# Minibinder mutations against a Bacillota AraC effector-binding domain-containing protein

Target sequence: MEVEIVERNAFTAIGKKRTFSVENDAQKEKISQFWQEANANGDAERINELAEFATIDGILGVCQRNGDKMDYYIAIESELTPPEDMEKLTIPASKWAIFKSVGPLPSSIQKVWGYIYSQWFQACNYTHGNAPELEVYTEGDTTATDYYSEVWIPVVEKD

Starting binder: MNLEQIREHKRALFDMAMDVIDNMNDPDVDFEAFFDDIRSSEEDFYEEVEEAIEEDPEAREELELLRENLSRFMMHFLLQFDPSQN

All structures and effects described here were computed, and none was measured experimentally.

## Round 1: phenylalanine 14 to tyrosine, histidine 76 to phenylalanine

In the starting binder, the first parent, Phe14 in helix 1 lay against target Ser118, while His76 in helix 3 touched target Cys63 and Trp113 and hydrogen-bonded to Glu133. Predicted binding was weaker after both mutations. The variant could not be placed reliably, so the cause remained unclear, although phenylalanine cannot make histidine's hydrogen bond.

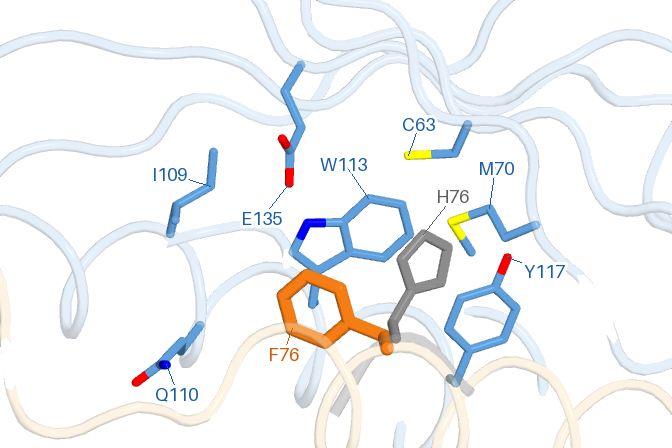
Histidine 76 to phenylalanine near target Cys63, Met70 and Trp113, with the old side chain gray, the new one orange and target residues blue. The close-ups each come from a single predicted structure, whose polar contacts are dashed; only those that persist from model to model count as bonds in the text.

## Round 2: asparagine 25 to aspartate, asparagine 69 to arginine, arginine 72 to lysine

Loop residue Asn25 had no lasting partner. In helix 3, Asn69 touched target Tyr117 and Phe121, and Arg72 met target Arg65, Tyr117 and His128. The variant was a poorer predicted binder. Arg69 and Lys72 gained hydrogen bonds, but Arg69 approached target Lys158, where repulsion may have offset them.

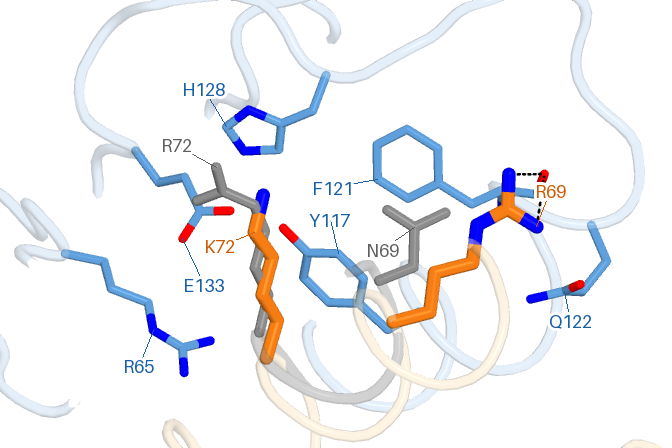
Arginine 72 to lysine and asparagine 69 to arginine, near target Tyr117, Phe121 and His128.

## Round 3: asparagine 23 to arginine, methionine 24 to glutamine, arginine 72 to tyrosine

Binder Asn23 lacked a steady contact, Met24 rested on target Gln110 and Lys111, and Arg72 sat beside the similarly charged target Arg65. This combination was inferior by the score. Tyr72 removed that charge pairing and reached target Glu133, but Gln24 touched only target Ser107. Losing the methionine's packing may have outweighed any gain.

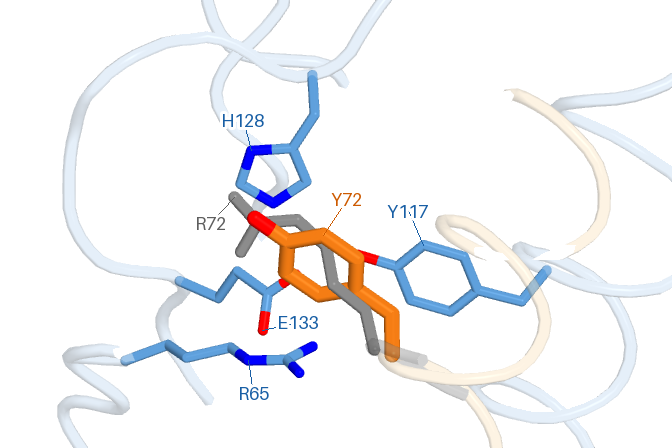
Arginine 72 to tyrosine among target Arg65, Tyr117, His128 and Glu133.

## Round 4: asparagine 69 to arginine, leucine 79 to methionine

Binder Asn69 lay on target Tyr117 and Phe121, and Leu79 nestled among target Phe20, Ser21, Val22, Ile31 and Met70. The pair was predicted to be damaging. Met79 kept the backbone hydrogen bond with Ile31 but packed against only Phe20 and Met70, and Arg69 again neared target Lys158. Either could have been responsible.

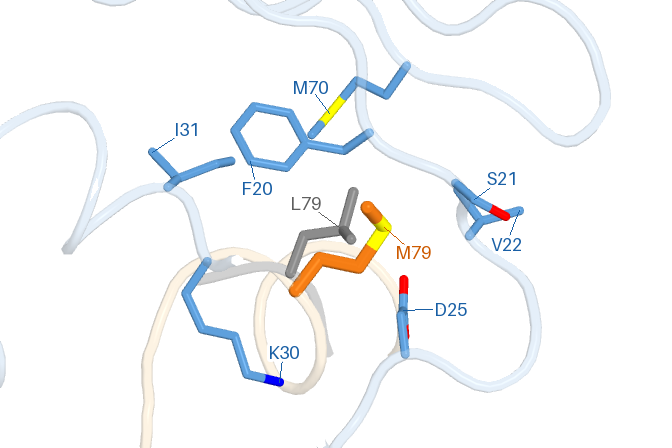
Leucine 79 to methionine among target Phe20, Val22, Ile31 and Met70.

## Round 5: phenylalanine 14 to leucine, histidine 76 to tyrosine, phenylalanine 81 to histidine

Binder Phe14 touched target Ser118, His76 met target Cys63, Trp113 and Glu133, and Phe81 grazed target Lys30 and Gln110. Predicted binding weakened. Tyr76 retained the Glu133 hydrogen bond and added target Met70, while Leu14 added target Gln122, so the new contacts offered no clear explanation.

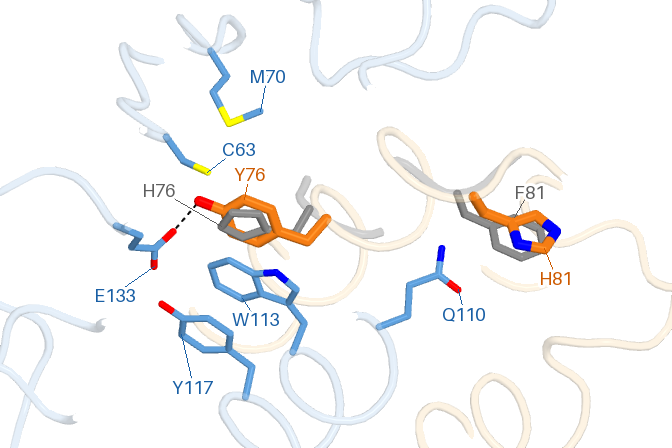
Histidine 76 to tyrosine and phenylalanine 81 to histidine, near target Cys63, Gln110, Trp113 and Glu133.

## Round 6: arginine 72 to tyrosine, glutamine 80 to lysine

Binder Arg72 adjoined target Arg65, while Gln80 touched target Ile31 and hydrogen-bonded to Glu135. The mutations were predicted to be tolerated, with little change, and the parent was retained. Tyr72 removed the like-charge pairing and Lys80 formed a salt bridge with Glu135, yet this apparently suitable chemistry brought no net gain.

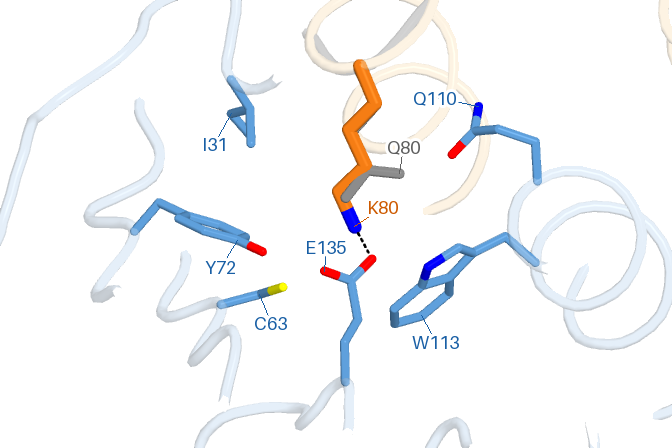
Glutamine 80 to lysine near target Ile31, Gln110 and Glu135.

## Round 7: glutamate 68 to asparagine, arginine 72 to leucine

Binder Glu68 brushed target Arg65, and Arg72 lay across target Arg65, Tyr117 and His128. Predicted binding was far weaker, and no dependable arrangement of the complex emerged. Removing an acid near Arg65 may have hurt, or leucine may have been too short for this surface.

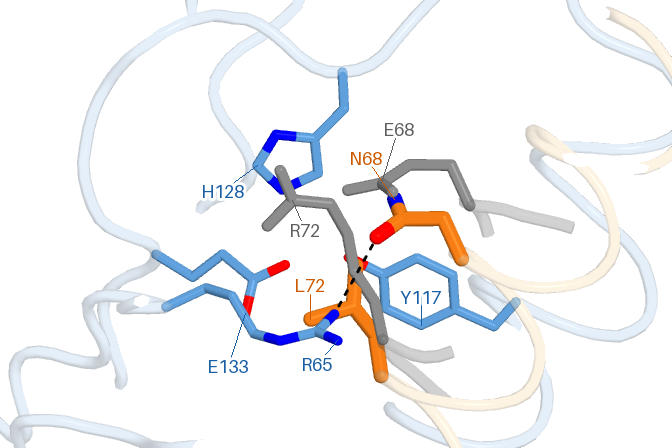
Arginine 72 to leucine and glutamate 68 to asparagine, near target Arg65, Tyr117 and His128.

## Round 8: aspartate 44 to glutamate, glutamine 85 to leucine

Asp44 in binder helix 2 had no regular partner, and Gln85 in the tail skimmed target Ser32, Gln36 and Pro106. The variant was about level with the parent by the score and was not kept. Glu44 remained unengaged, and Leu85 settled against target Gln36, probably too small a contact to matter.

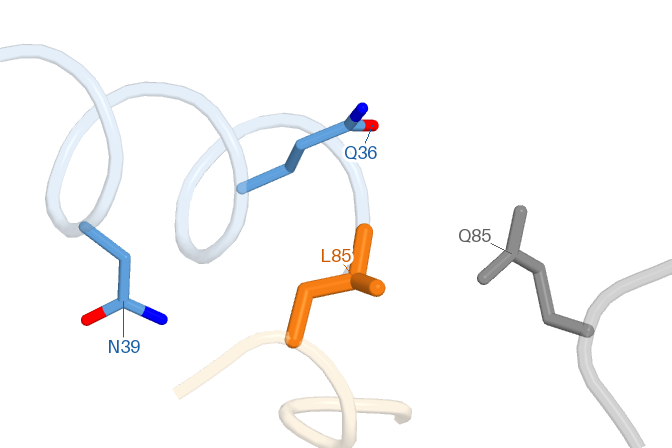
Glutamine 85 to leucine near target Gln36 and Asn39, with the old binder overlaid on the new pose.

## Round 9: lysine 10 to histidine, arginine 72 to tyrosine

Lys10 in helix 1 only just reached target Gln122, and Arg72 contacted target Arg65, Tyr117 and His128. The result was a far better predicted binder, which became the parent.

Tyr72 kept those partners and made a backbone hydrogen bond to Arg65, while His10 lightly touched target Tyr117, Ser118 and Gln122. The binder shifted, bringing Phe14, Met18 and Ile21 against target Gly114, Lys111 and Ser107, respectively. Charge relief and closer helix 1 packing probably helped. Tyr72 had brought no gain in the combinations of rounds 3 and 6, so the credit belonged to the pair.

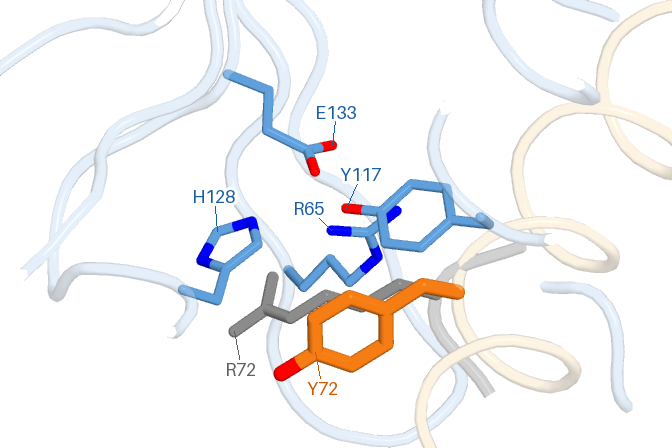
Arginine 72 to tyrosine beside target Arg65, Tyr117, His128 and Glu133.

## Round 10: methionine 24 to arginine, glutamine 80 to lysine, glutamine 85 to leucine

In the new parent, Met24 touched target Pro106, Gln80 met target Ser32, Pro106 and Gln110, and Gln85 grazed target Gln33. The mutations were predicted to stabilize the complex, and all three were carried forward.

Arg24 stayed on Pro106, Lys80 touched target Ile31 and formed a salt bridge with Glu135, and Leu85 spread over target Ser32, Gln33 and Gln36. Lys80 and Leu85 had appeared in neutral variants earlier, so any benefit may have depended on the shifted pose or the accompanying mutations.

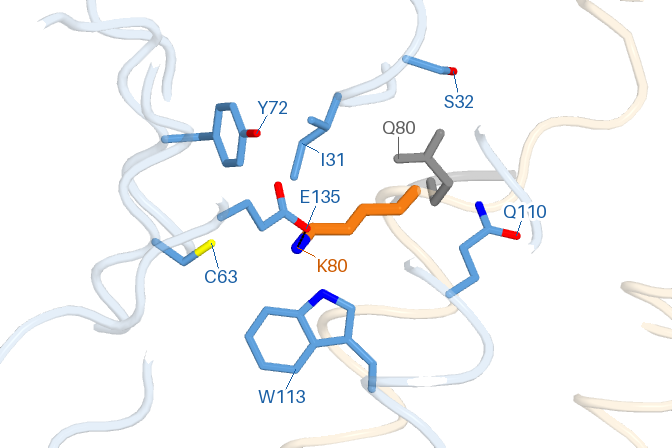
Glutamine 80 to lysine beside target Ile31, Ser32, Gln110 and Glu135.

## Round 11: arginine 39 to serine, lysine 80 to tyrosine, aspartate 82 to serine

Binder Arg39 hydrogen-bonded to the backbone of target Val22, Lys80 paired with target Glu135, and Asp82 hydrogen-bonded to target Ser32. Replacing them weakened predicted binding. All of these polar links disappeared, and the packing of Tyr80 against target Ile31, Ser32 and Gln110 apparently did not compensate.

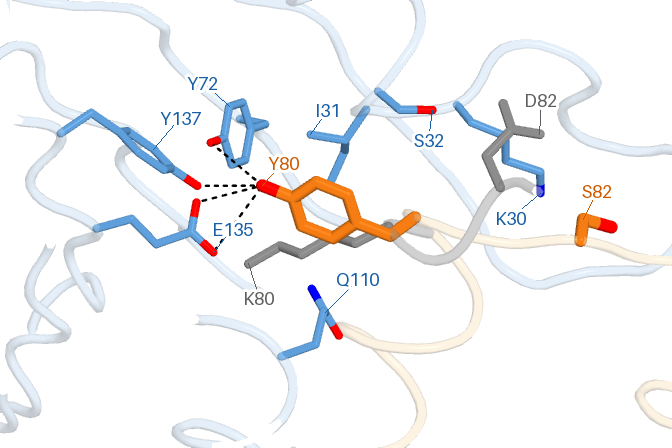
Lysine 80 to tyrosine and aspartate 82 to serine, near target Lys30, Ser32 and Glu135.

## Round 12: tyrosine 72 to glutamine, lysine 80 to leucine, phenylalanine 81 to asparagine

Binder Tyr72 spanned target Arg65, Tyr117 and His128, Lys80 engaged target Glu135, and Phe81 made a backbone hydrogen bond to target Lys30. By the score, the variant was inferior. Gln72 retained only Tyr117, and Leu80 touched only target Ile31. The lost packing and salt bridge probably outweighed Asn81's new hydrogen bond to target Gln110.

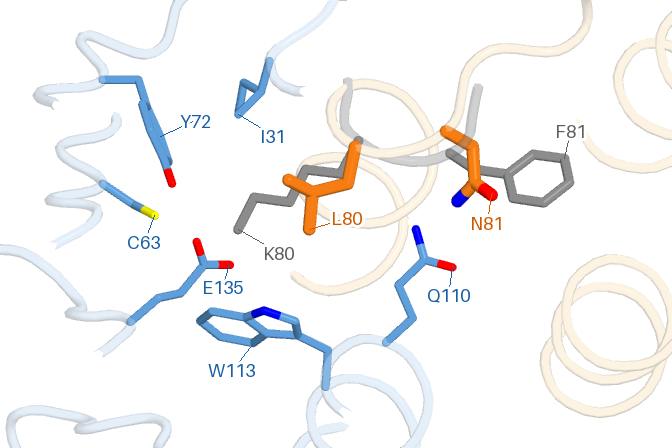
Lysine 80 to leucine and phenylalanine 81 to asparagine, near target Ile31, Gln110 and Glu135.

## Round 13: asparagine 69 to isoleucine, leucine 79 to phenylalanine, aspartate 82 to asparagine

Binder Asn69 touched target Tyr117, Leu79 occupied the hydrophobic patch around target Phe20, and Asp82 met target Lys30 and Ser32. Together the mutations were predicted to be severely damaging. Ile69 and Phe79 kept their neighbors, but Asn82 lost the Ser32 bond, and helix 1 lost packing against target Ser107 and Lys111. The bulkier Phe79 may have tilted the binder, although it was not tested alone.

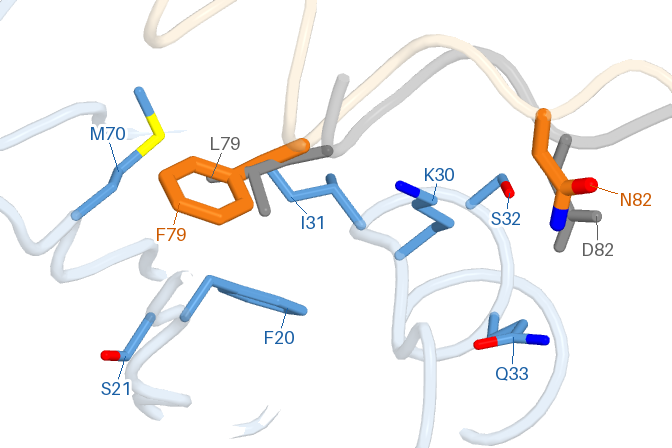
Leucine 79 to phenylalanine and aspartate 82 to asparagine, near target Phe20, Lys30, Ile31 and Ser32.

## Round 14: arginine 39 to lysine, asparagine 69 to serine, methionine 75 to tyrosine

Binder Arg39 bonded to target Val22, Asn69 touched target Tyr117, and Met75 covered target Arg65, Asp68, Lys69 and Met70. Predicted binding was essentially unchanged, and the parent stayed. Ser69 hydrogen-bonded to target Tyr117 and Gln122, and Tyr75 to the backbone of target Gly67, while Lys39 lost Val22. Gains and losses may have cancelled.

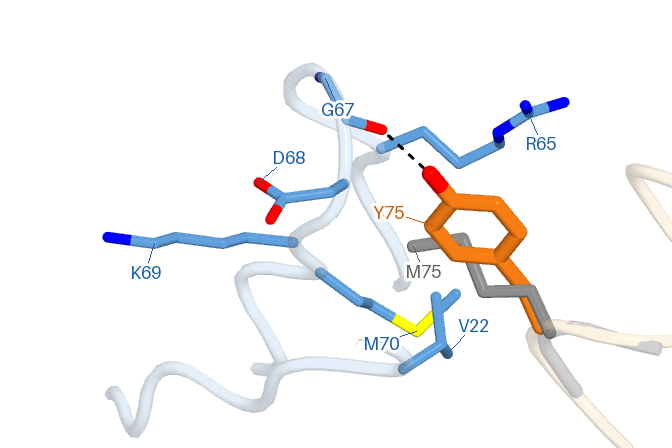
Methionine 75 to tyrosine near target Val22, Arg65, Gly67 and Met70.

## Round 15: arginine 24 to alanine, phenylalanine 73 to tyrosine

Binder Arg24 leaned on target Pro106, and Phe73 on target Trp113, Gly114 and Tyr117. The pair was predicted to be tolerated without benefit and was not adopted. Tyr73 preserved the aromatic packing, while Ala24 had no steady partner, suggesting that the Pro106 contact contributed little.

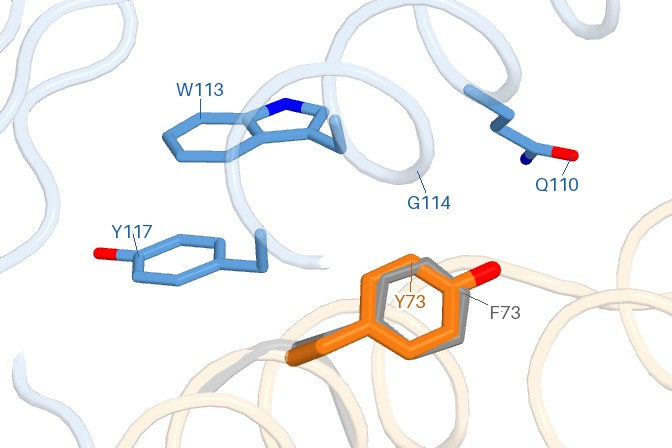
Phenylalanine 73 to tyrosine beside target Trp113, Gly114 and Tyr117.

## Round 16: phenylalanine 14 to aspartate, methionine 75 to isoleucine, lysine 80 to glutamine

Binder Phe14 lay on target Tyr117 and Ser118, Met75 on target Arg65 and Asp68 through Met70, and Lys80 paired with target Glu135. The mutations were predicted to destabilize the complex greatly. Asp14 kept only Ser118, Ile75 traded target Lys69 for Val22, and Gln80 replaced the salt bridge with a hydrogen bond. Binder Phe73 also lost target Trp113 and Tyr117, suggesting that the aromatic cluster was disrupted, perhaps by the new charge.

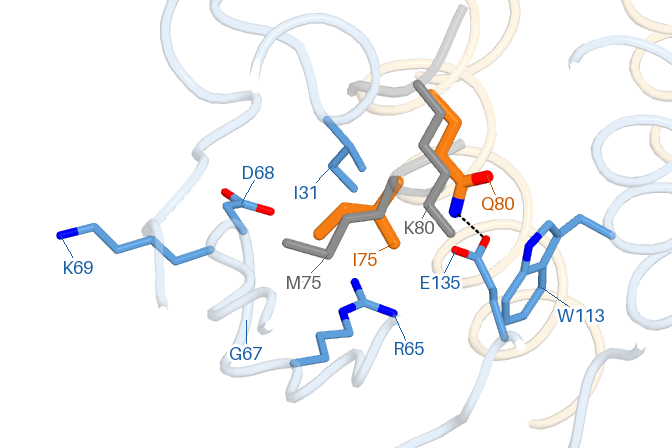
Methionine 75 to isoleucine and lysine 80 to glutamine, near target Ile31, Arg65, Asp68 and Glu135.

## The resulting design

The best design came from round 10 and was a far better predicted binder than the start. It carried His10 and Tyr72 from round 9, together with Arg24, Lys80 and Leu85.

Final sequence: MNLEQIREHHRALFDMAMDVIDNRNDPDVDFEAFFDDIRSSEEDFYEEVEEAIEEDPEAREELELLRENLSYFMMHFLLKFDPSLN

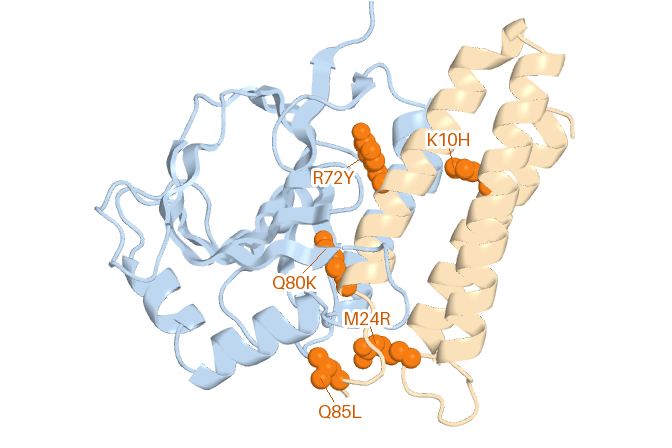
The final complex, with the target pale blue, the binder pale orange and side chains that differ from the start as orange spheres.

## What the predictions favored

Binder helix 3 carried most of the interface. The predictions favored aromatic side chains at 72 and 73 around target Tyr117, histidine at 76 toward target Glu133, leucine at 79 in the hydrophobic patch, and lysine at 80 opposite target Glu135. Methionine or tyrosine suited position 75. Hydrophobic Phe14, Met18 and Ile21 added support from helix 1, as did Asp82 and Leu85 from the tail. Tyr72 was favored in company with His10, while position 24 tolerated alanine in the final background.

Since mutations always came in groups, the warnings applied to combinations. The predictions disfavored variants that replaced binder His76, Leu79 or Asp82, removed the Lys80 charge, put arginine at 69 near target Lys158, placed leucine, lysine or glutamine at 72, or exchanged Phe14, especially for an acid. Extra contacts alone did not ensure stronger predicted binding.